# Fitting a nanobody to the helix and strand of PurS

A protein surface that mixes greasy and charged side chains poses an awkward problem. A binder has to cover the nonpolar patches while leaving the neighboring charges and backbone groups with partners, whether its own atoms or water. The site here, on the phosphoribosylformylglycinamidine synthase subunit PurS from an unclassified Helicobacter, is such a surface. It spans a helix, a β-strand and nearby loops, with valine, isoleucine and leucine scattered among acids, bases and amides.

The target sequence is: MIKVKIEVSTREGILDPEAKAIYTALLHIDDKVASLKKSTVFYIDLDVSCVNEANMKAIALCEELLVNLVIQDYKIEVLS

The starting binder is a 126-residue nanobody: EVQLVESGGGLVQPGGSLRLSCAASGRTDFLFMMAWFRQAPGQEREFVAGIIIPRDTTLYADSVRGRFTNSRDNSKNTLYLQMNSLRAEDTAVYYCAAPKIYSPFKRLRPELYAYWGQGTLVTVSS

Modelled complex:
């Protein structure tokens, strides 16, 4: 078992409308908030024995389901 | 953890050649990429060349493409950079580095690299 952390966020230069809406609401609460960015994090256990296989399977999961590469980026870190 | 040690730097004339080595040790089973960066005085570190493990797919900065060749030996623990047709602007400290985080759009960015060697100086001067 190898655990991976996948962080999905909006690509640089692409507006994240949900983050903008949250930021706008935060300014109503506290006008000292300078910026906001958000990500979705997945922790996935893979039934594999090596890091290279874990990375390849995690990449496939991102590109087939978890990530819209038109507007999002991802980062994979093997944990263990 | 991974330890990286560079060697092979030196003084060379313009148009000359030099071969750098990077020996990796420790938890090398975690390596999925190795790369060379360089830093000239007063400049930020810049990506030079990379190799994606295990298929050894190579990546090059535009400034070195066609002049530099990145490779690994049969042990898969040593990275080489063959530098040909050297120019004065290639003068820099060359660092071997390895990332802990994979990202398809940011894999050339030094902030994704967790492991760094101490560097080896390359001087191109007549």
């Amino acid at each position: 078992m190898i655990k991976v952390k996948i962080e999905v966020s909006t690509r640089e230069g692409i507006l994240d409308p949900e983050a903008k809406a949250i930021y706008t609401a935060l300014l109503h609460i506290d006008d000292k908030v300078a910026s906001l960015k958000k990500s979705t994090v997945f922790y996935i256990d893979l039934d594999v024995s090596c890091v290279n296989e874990a990375n390849m399977k995690a990449i496939a999961l991102c590109e087939e389901l978890l990530v819209n590469l038109v507007i999002q980026d991802y980062k994979i870190e093997v944990l263990s | 953890e991974v330890q990286l040690v560079e060697s092979g730097g030196g003084l060379v004339q313009p148009g000359g050649s030099l071969r750098l080595s990077c020996a990796a040790s420790g938890r090398t089973d975690f390596l999925f990429m190795m790369a060379w960066f360089r830093q000239a005085p007063g400049q930020e570190r810049e990506f030079v060349a990379g190799i994606i493990i295990p298929r050894d797919t190579t990546l090059y900065a535009d400034s070195v493409r066609g002049r530099f060749t990145n490779s690994r030996d049969n042990s898969k623990n040593t990275l080489y950079l063959q530098m040909n047709s050297l120019r004065a602007e290639d003068t820099a400290v060359y660092y071997c580095a390895a990332p802990k985080i994979y990202s398809p759009f940011k894999r050339l960015r030094p902030e994704l690299y967790a492991y760094w060697g101490q560097g080896t100086l390359v001087t191109v001067s007549s």

Residues are numbered sequentially along each chain, without an antibody numbering scheme. Every structure here is a prediction, and the effect of each sequence change is inferred from a computed assessment of the interface, with nothing measured.

In the starting model, the binder's CDR3 loop runs along the target strand. Binder I101 lies against target K75 and E77, while binder Y102 touches I59, Y74 and I76 and forms a backbone hydrogen bond with I76. Binder F105 rests on target R11, L69 and D73. At the helix, binder F30 in CDR1 meets target V51, and binder P54 in CDR2 meets target N52.

Each mutant is built on the incumbent, the best design so far, and compared with it. Replacements always refer to the binder.

## Mutant 1: D29E/P104Y

D29E/P104Y ranks higher than the start and becomes the incumbent. In CDR3, P104 touches only target Y74, whereas tyrosine also reaches L69 and makes a backbone hydrogen bond to D73. A larger ring and the backbone NH that proline lacks are plausible advantages, although the two replacements are not separated. Position 29 only grazes target V51 with either acid. Elsewhere, binder F32, I53 and P54 gain helix contacts, while binder K100 loses its salt bridge to target E77.

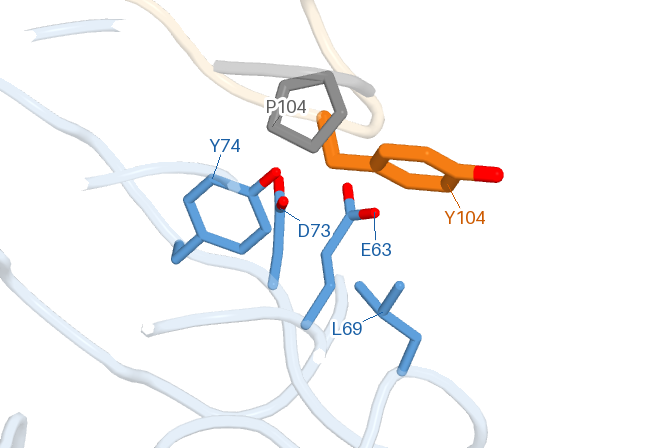
P104Y beside target E63, L69, D73 and Y74, with the old side chain gray, the new one orange and target residues blue. The close-ups each come from a single predicted structure, whose polar contacts are dashed; the text goes by what most predictions agree on, which may be fewer bonds.

## Mutant 2: F32Q/F105Y

With F32Q/F105Y, the design ranks far lower, and no reliable docked arrangement emerges. In the incumbent, binder F32 lies against target N52 and N55, and binder F105 covers R11 and L69 as well as D73. One replacement trades a ring for a flexible amide and the other adds a hydroxyl. Either could be responsible.

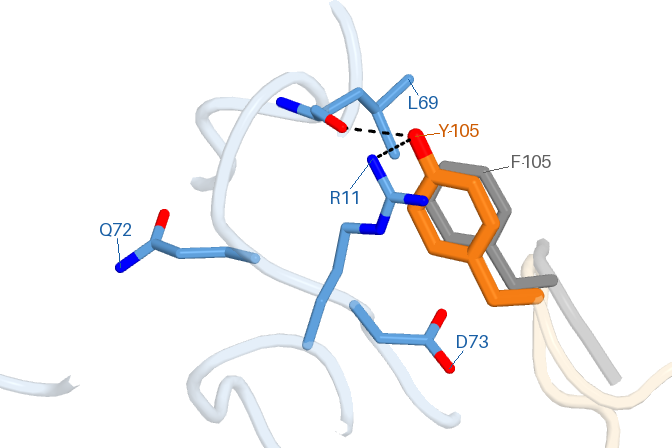
F105Y with target R11, L69, Q72 and D73.

## Mutant 3: F30Y/L108F

The F30Y/L108F mutant is expected to be a stronger binder, and both replacements carry forward. Position 30 sits on target V51 with either ring, and position 108 in CDR3 has no consistent target contact before or after. The gains appear elsewhere: binder Y104 adds a backbone hydrogen bond with target Y74, and binder K106 settles against target E12. A small shift of CDR3 may be involved, but the contacts do not show which replacement causes it.

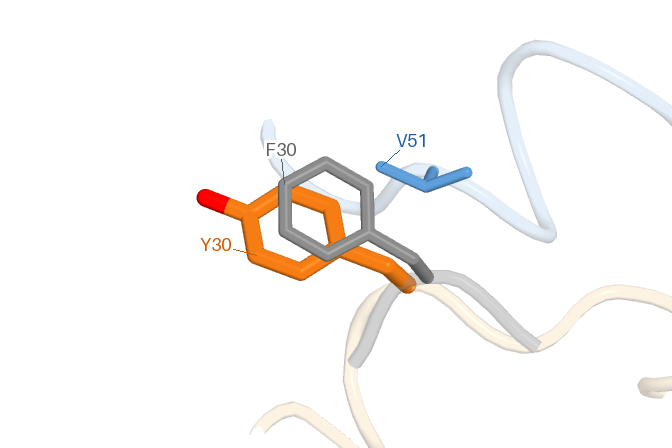
F30Y next to target V51.

## Mutant 4: Y30F/I101L

Y30F/I101L ranks much worse, leaving the nanobody without a dependable placement. Phenylalanine at 30 has already docked against target V51 in earlier designs, so suspicion falls on I101L. Isoleucine branches close to the backbone and favors an extended chain, which may suit its place across target K75 and E77 better than leucine does. The pair leaves that unproven.

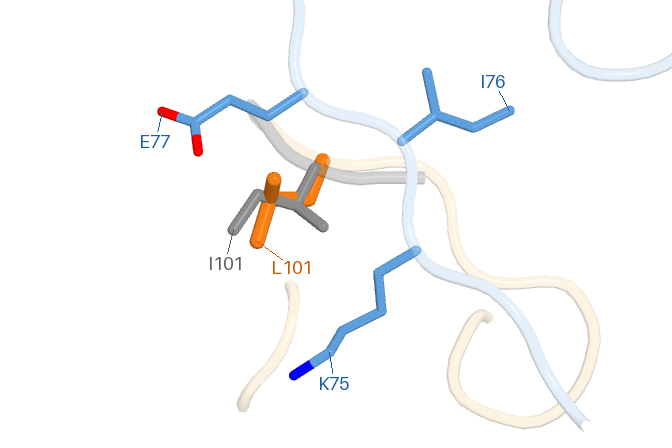
I101L beside target K75, I76 and E77.

## Mutant 5: L31F/F32T/I53L/I101M

A far weaker binder is predicted for L31F/F32T/I53L/I101M, and its position on the target is uncertain. Binder L31, F32 and I53 all sit near target N52 in the incumbent, L31 only marginally, while I101 lies on the strand. Both sides of the interface change at once, so no single cause can be assigned.

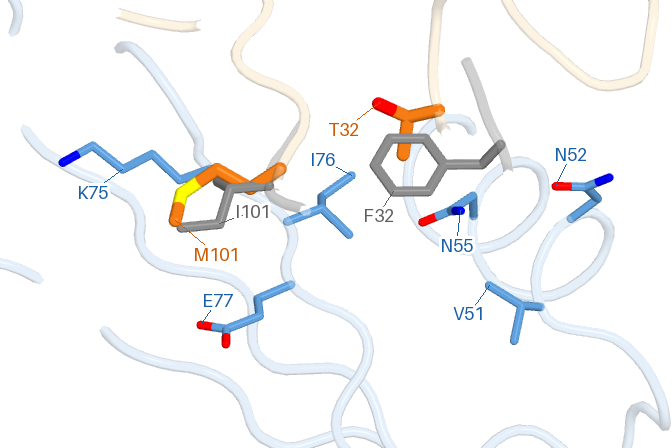
I101M and F32T with target V51, N52, N55, K75, I76 and E77.

## Mutant 6: F32Q/Y104L

F32Q/Y104L also ranks far below the incumbent and yields no trustworthy complex. Leucine could in principle keep the backbone hydrogen bonds of binder Y104, but it offers no flat ring to target L69 and Y74. F32Q, which removes the ring from the target helix, is shared with mutant 2 and is now a suspect.

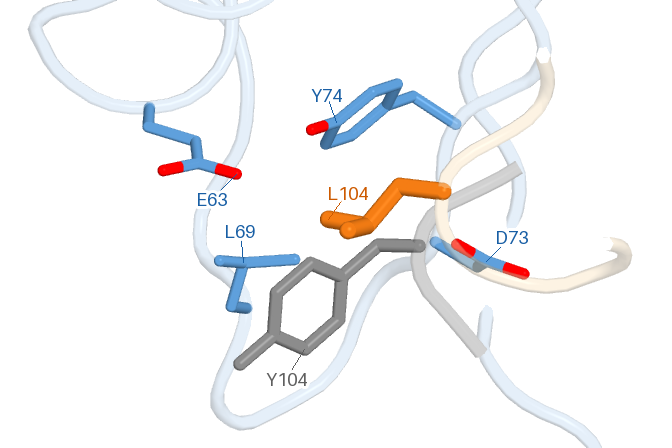
Y104L, laid onto the earlier design's pose, near target E63, L69, D73 and Y74.

## Mutant 7: F32Q/F105Y

Tried on the current incumbent, F32Q/F105Y again ranks far worse, with no convincing binding mode. The additions from mutant 3 do not rescue it. It remains unclear whether the trouble lies at target N52 and N55, where binder F32 sits, or at R11 and D73, under binder F105.

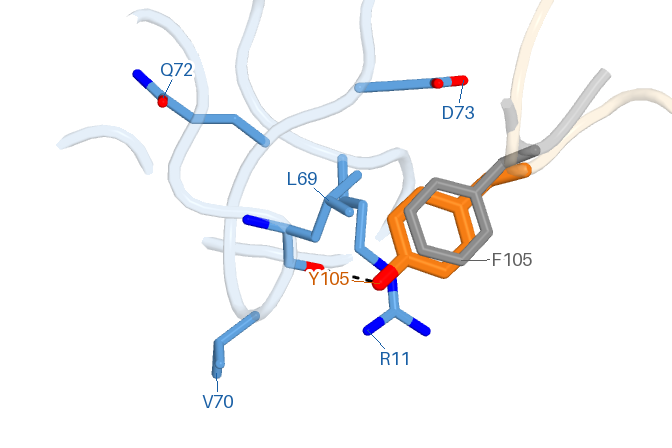
F105Y among target R11, L69, V70, Q72 and D73.

## Mutant 8: Y30V/F32L

Y30V/F32L is expected to bind much more weakly, though it still docks. Binder V30 only brushes target V51 and N55, where tyrosine sat firmly on V51. Binder L32 leaves target N52 and touches N55, I59 and I76. CDR2 loosens too, with binder I53 and P54 losing target N52 and binder R55 losing M56. Nonpolar character alone seems insufficient here, perhaps because the smaller pair covers the helix poorly.

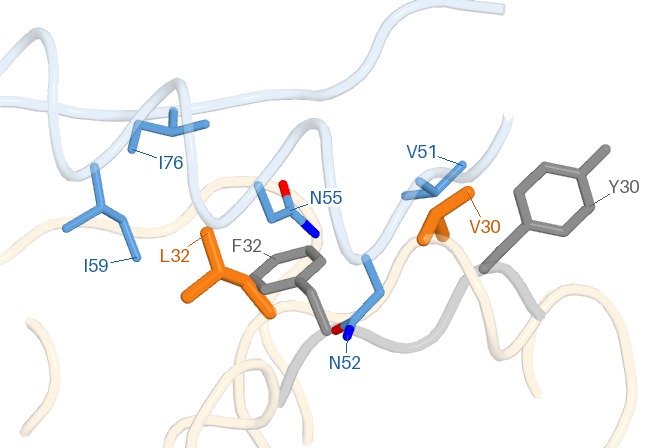
F32L and Y30V against target V51, N52, N55, I59 and I76.

## Mutant 9: P54H/I101Y/Y104V/F105D

The ranking falls steeply for P54H/I101Y/Y104V/F105D, which has no well-defined docking. Bulkier rings replace the binder's contacts with target N52 and M56 on the helix and K75 and E77 on the strand. Meanwhile, positions 104 and 105 lose their rings, and the new aspartate would sit near the like charge of target D73. Any of these could contribute.

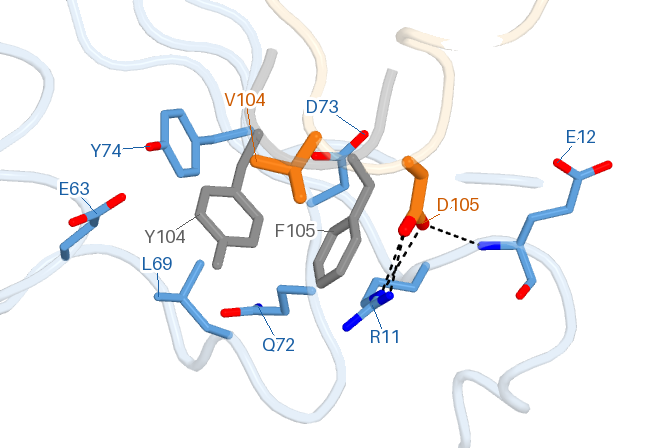
F105D and Y104V with target R11, E12, L69, D73 and Y74.

## Mutant 10: P54A

On its own, P54A ranks lower. Alanine keeps proline's contacts with target N52 and M56, but its neighbors rearrange. Binder F32 and I53 lose target N52, and binder R55 loses M56. In exchange, F32 gains target I59 and I76, and binder Y30 gains V78. Proline's rigidity may help hold this version of CDR2 against the helix.

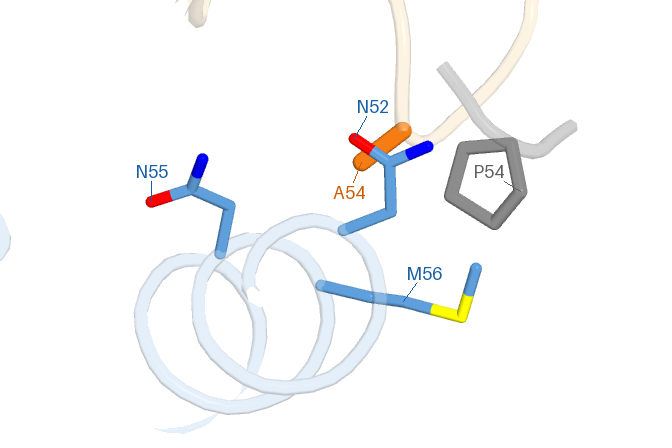
P54A beside target N52, N55 and M56.

## Mutant 11: Y30W/I53T/P54A/Y102T

Y30W/I53T/P54A/Y102T ranks far lower, and the prediction cannot place it with confidence. Binder Y102 spans the target's helix and strand, touching I59, Y74 and I76, and threonine is probably too short to do so. However, the mutant also enlarges the ring at target V51, shrinks a contact with N52 and includes the already costly P54A, so Y102T cannot be singled out.

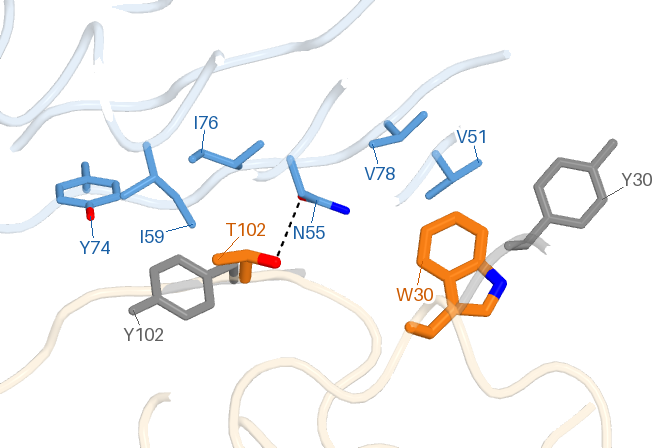
Y102T and Y30W with target V51, N55, I59, Y74, I76 and V78.

## Mutant 12: F32Q

F32Q alone is predicted to be a much weaker binder, with no reliable docking. Glutamine might look like a natural partner for target N52 and N55, but the broad, rigid phenylalanine apparently serves this incumbent better. This replacement could account for mutants 2, 6 and 7 by itself, so those results say little about F105Y or Y104L.

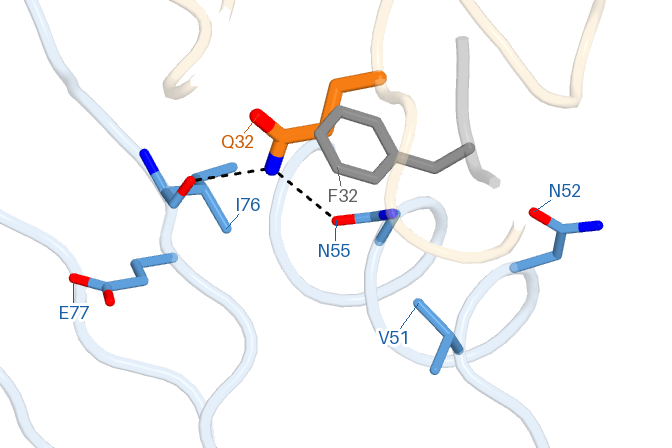
F32Q near target V51, N52, N55, I76 and E77.

## Mutant 13: F32N/P54A/R55L/K106E

F32N/P54A/R55L/K106E ranks about level with the incumbent, which stays in place. Binder N32 makes only glancing contact with target N55 and I76. In CDR2, A54 adds target N55, and L55 sits on target I59 where arginine touched M56. Reversing the charge at binder 106 trades a salt bridge with target E12 for one with K75, but puts an acid near E12 and D73. Binder R109 loses its own bridge to E12.

A ring at 32 is therefore dispensable in at least one setting. The altered CDR2 may be compensating, though nothing isolates it.

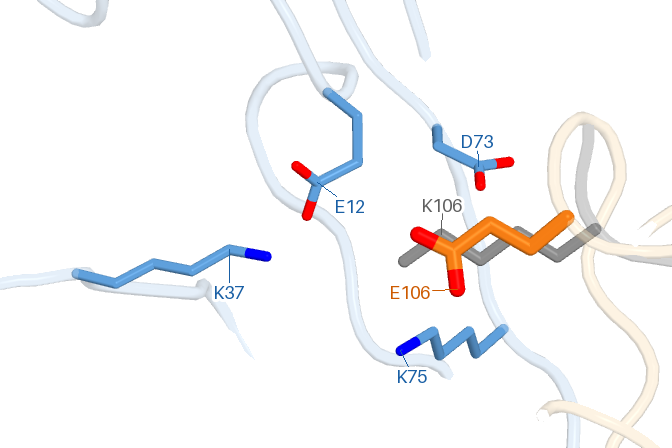
K106E among target E12, K37, D73 and K75.

## Mutant 14: F105N

The single replacement F105N ranks much worse and leaves the complex unresolved. Binder F105 lies against target R11 and D73, where an aromatic face can cover the arginine's flat guanidinium group and carbon chain. Asparagine offers hydrogen bonds but much less surface, which suggests that this coverage matters.

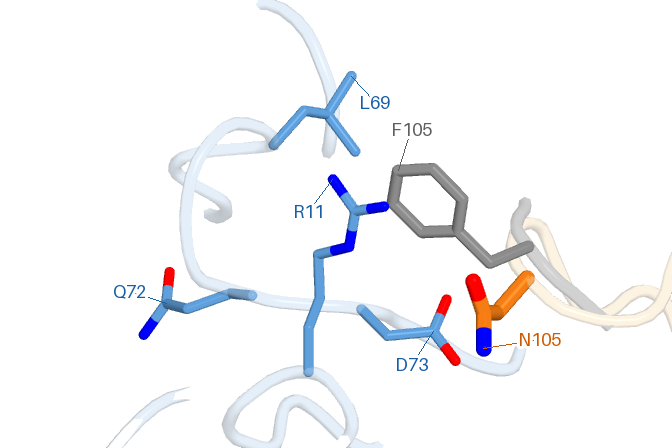
F105N beside target R11, L69, Q72 and D73.

## Mutant 15: L31Y/F105I

For L31Y/F105I, much weaker binding is expected, again without a credible docked structure. Isoleucine keeps position 105 nonpolar but presents no flat face to target R11. That fits a preference for a ring, although placing tyrosine at binder 31, which only skims target N52, could also do harm.

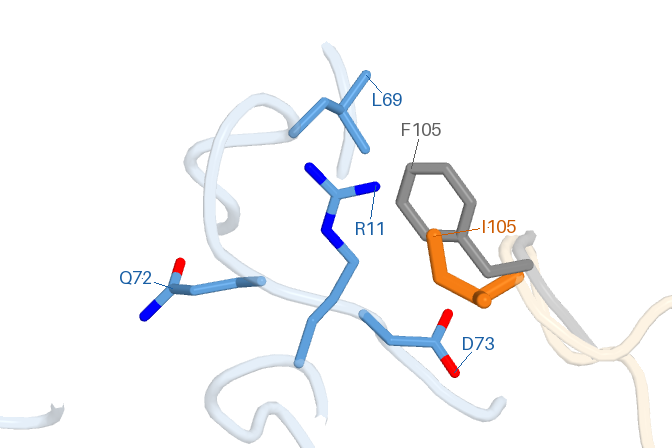
F105I with target R11, L69, Q72 and D73.

## Mutant 16: M33L/P54A/R55L/F105Y

M33L/P54A/R55L/F105Y ranks better and takes over as the incumbent. Binder Y105 keeps phenylalanine's contacts with target R11 and D73, reaches L69, and adds hydrogen bonds to R11 and the L69 backbone. In CDR2, A54 adds target N55, and L55 moves from arginine's M56 contact to the nonpolar I59. Binder F32 shifts from target N52 toward I59 and I76, while binder Y102 loses I59. Position 33 has no regular target contact with either residue.

The credit cannot be divided. Still, P54A costs something alone and has now twice been tolerated alongside R55L, hinting that the two suit each other.

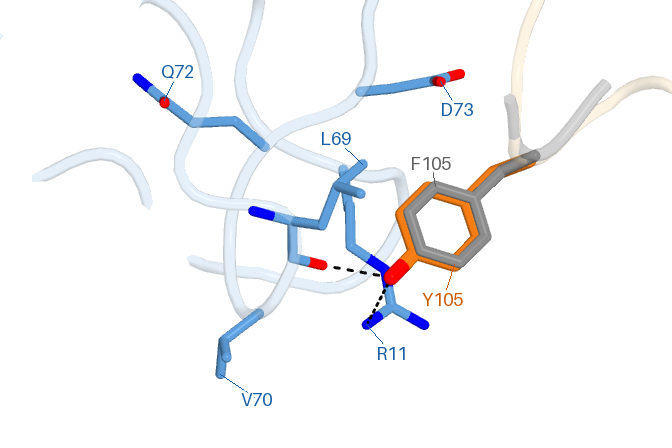
F105Y surrounded by target R11, L69, V70, Q72 and D73.

## Mutant 17: Y105R

Y105R drops the design far down the ranking. Arginine still docks and hydrogen-bonds to the backbone of target L69 and Q72. But it gives up tyrosine's nonpolar contact with L69 and its hydrogen bond to R11, and brings a positive charge close to that target arginine. Repulsion and the missing ring probably outweigh the added backbone bond.

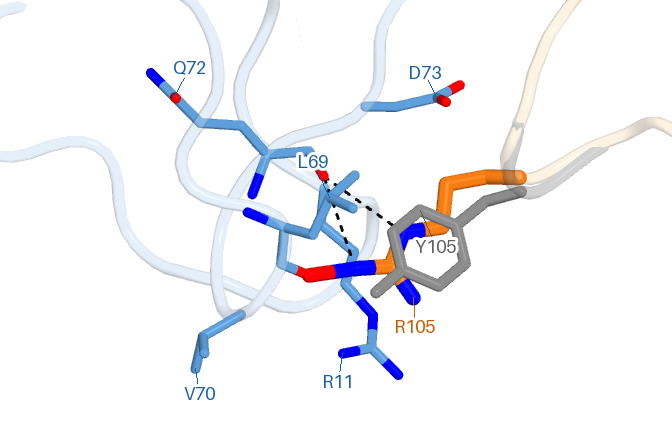
Y105R with target R11, L69, V70, Q72 and D73.

## Mutant 18: P99T

P99T is expected to strengthen binding, and it joins the incumbent. Neither residue at this CDR3 position makes lasting contact with the target. Binder Y102 regains target I59, while binder S103 loses K75 and binder Y104 loses its backbone hydrogen bond with Y74. Removing proline may let the loop settle more comfortably, but this mixed exchange of contacts does not explain the gain.

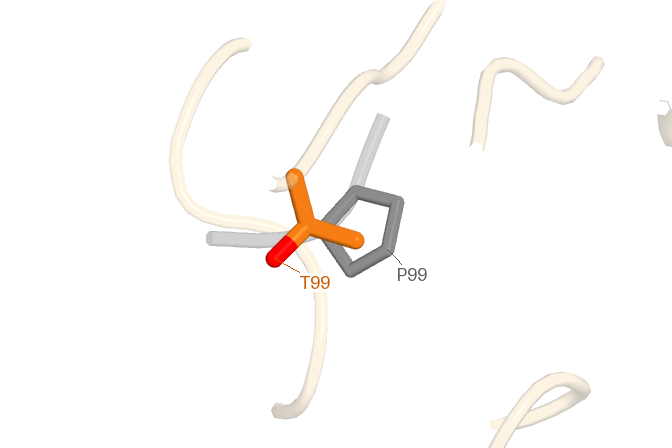
P99T, with no target residue close enough to be drawn.

## Mutant 19: I101R/Y104I

I101R/Y104I ranks below the incumbent. Binder R101 still lies on target K75 and E77, but adds a positive charge near K75 without forming a salt bridge to E77. Binder I104 keeps target Y74 while losing L69 and the backbone hydrogen bond to D73. Binder Y105 loses L69 as well. Both the charge and the reduced coverage are plausible costs.

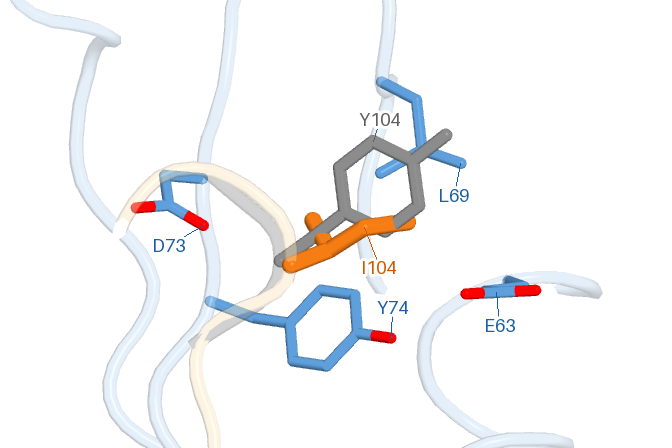
Y104I near target E63, L69, D73 and Y74.

## What this target wants

The best design is mutant 18, which carries D29E/F30Y/M33L/P54A/R55L/P99T/P104Y/F105Y/L108F. It ranks far above the start, and its interface is predicted with confidence.

Its sequence is: EVQLVESGGGLVQPGGSLRLSCAASGRTEYLFLMAWFRQAPGQEREFVAGIIIALDTTLYADSVRGRFTNSRDNSKNTLYLQMNSLRAEDTAVYYCAATKIYSYYKRFRPELYAYWGQGTLVTVSS

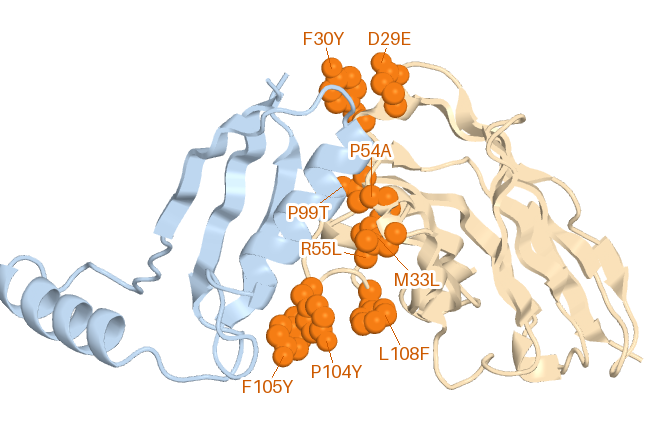
The whole final complex, with the target pale blue, the binder pale orange and side chains that differ from the start shown as orange spheres.

Along the target strand, the predictions favor an aromatic-rich CDR3 that also makes backbone hydrogen bonds. Binder I101 covers target K75 and E77, Y102 joins I59 to Y74 and I76, and Y104 covers L69 and Y74. The clearest evidence concerns binder 105, which does best with an uncharged ring against target R11. Tyrosine there also supplies hydrogen bonds. At the edge, binder R109 pairs with target E12.

On the helix, the favored arrangement has binder Y30 on target V51 and binder F32 across N55, I59 and I76. Beside them, a small A54 and a nonpolar L55 cover target N52, M56 and I59. Positions away from the surface deserve attention too, as threonine at binder 99 shows.

The predictions argue against glutamine at binder 32, asparagine or arginine at 105, and alanine at 54 without accompanying changes. Shrinking the rings at 30, 102 or 104, or replacing I101, also looks unfavorable, though those changes were only tried in combination with others.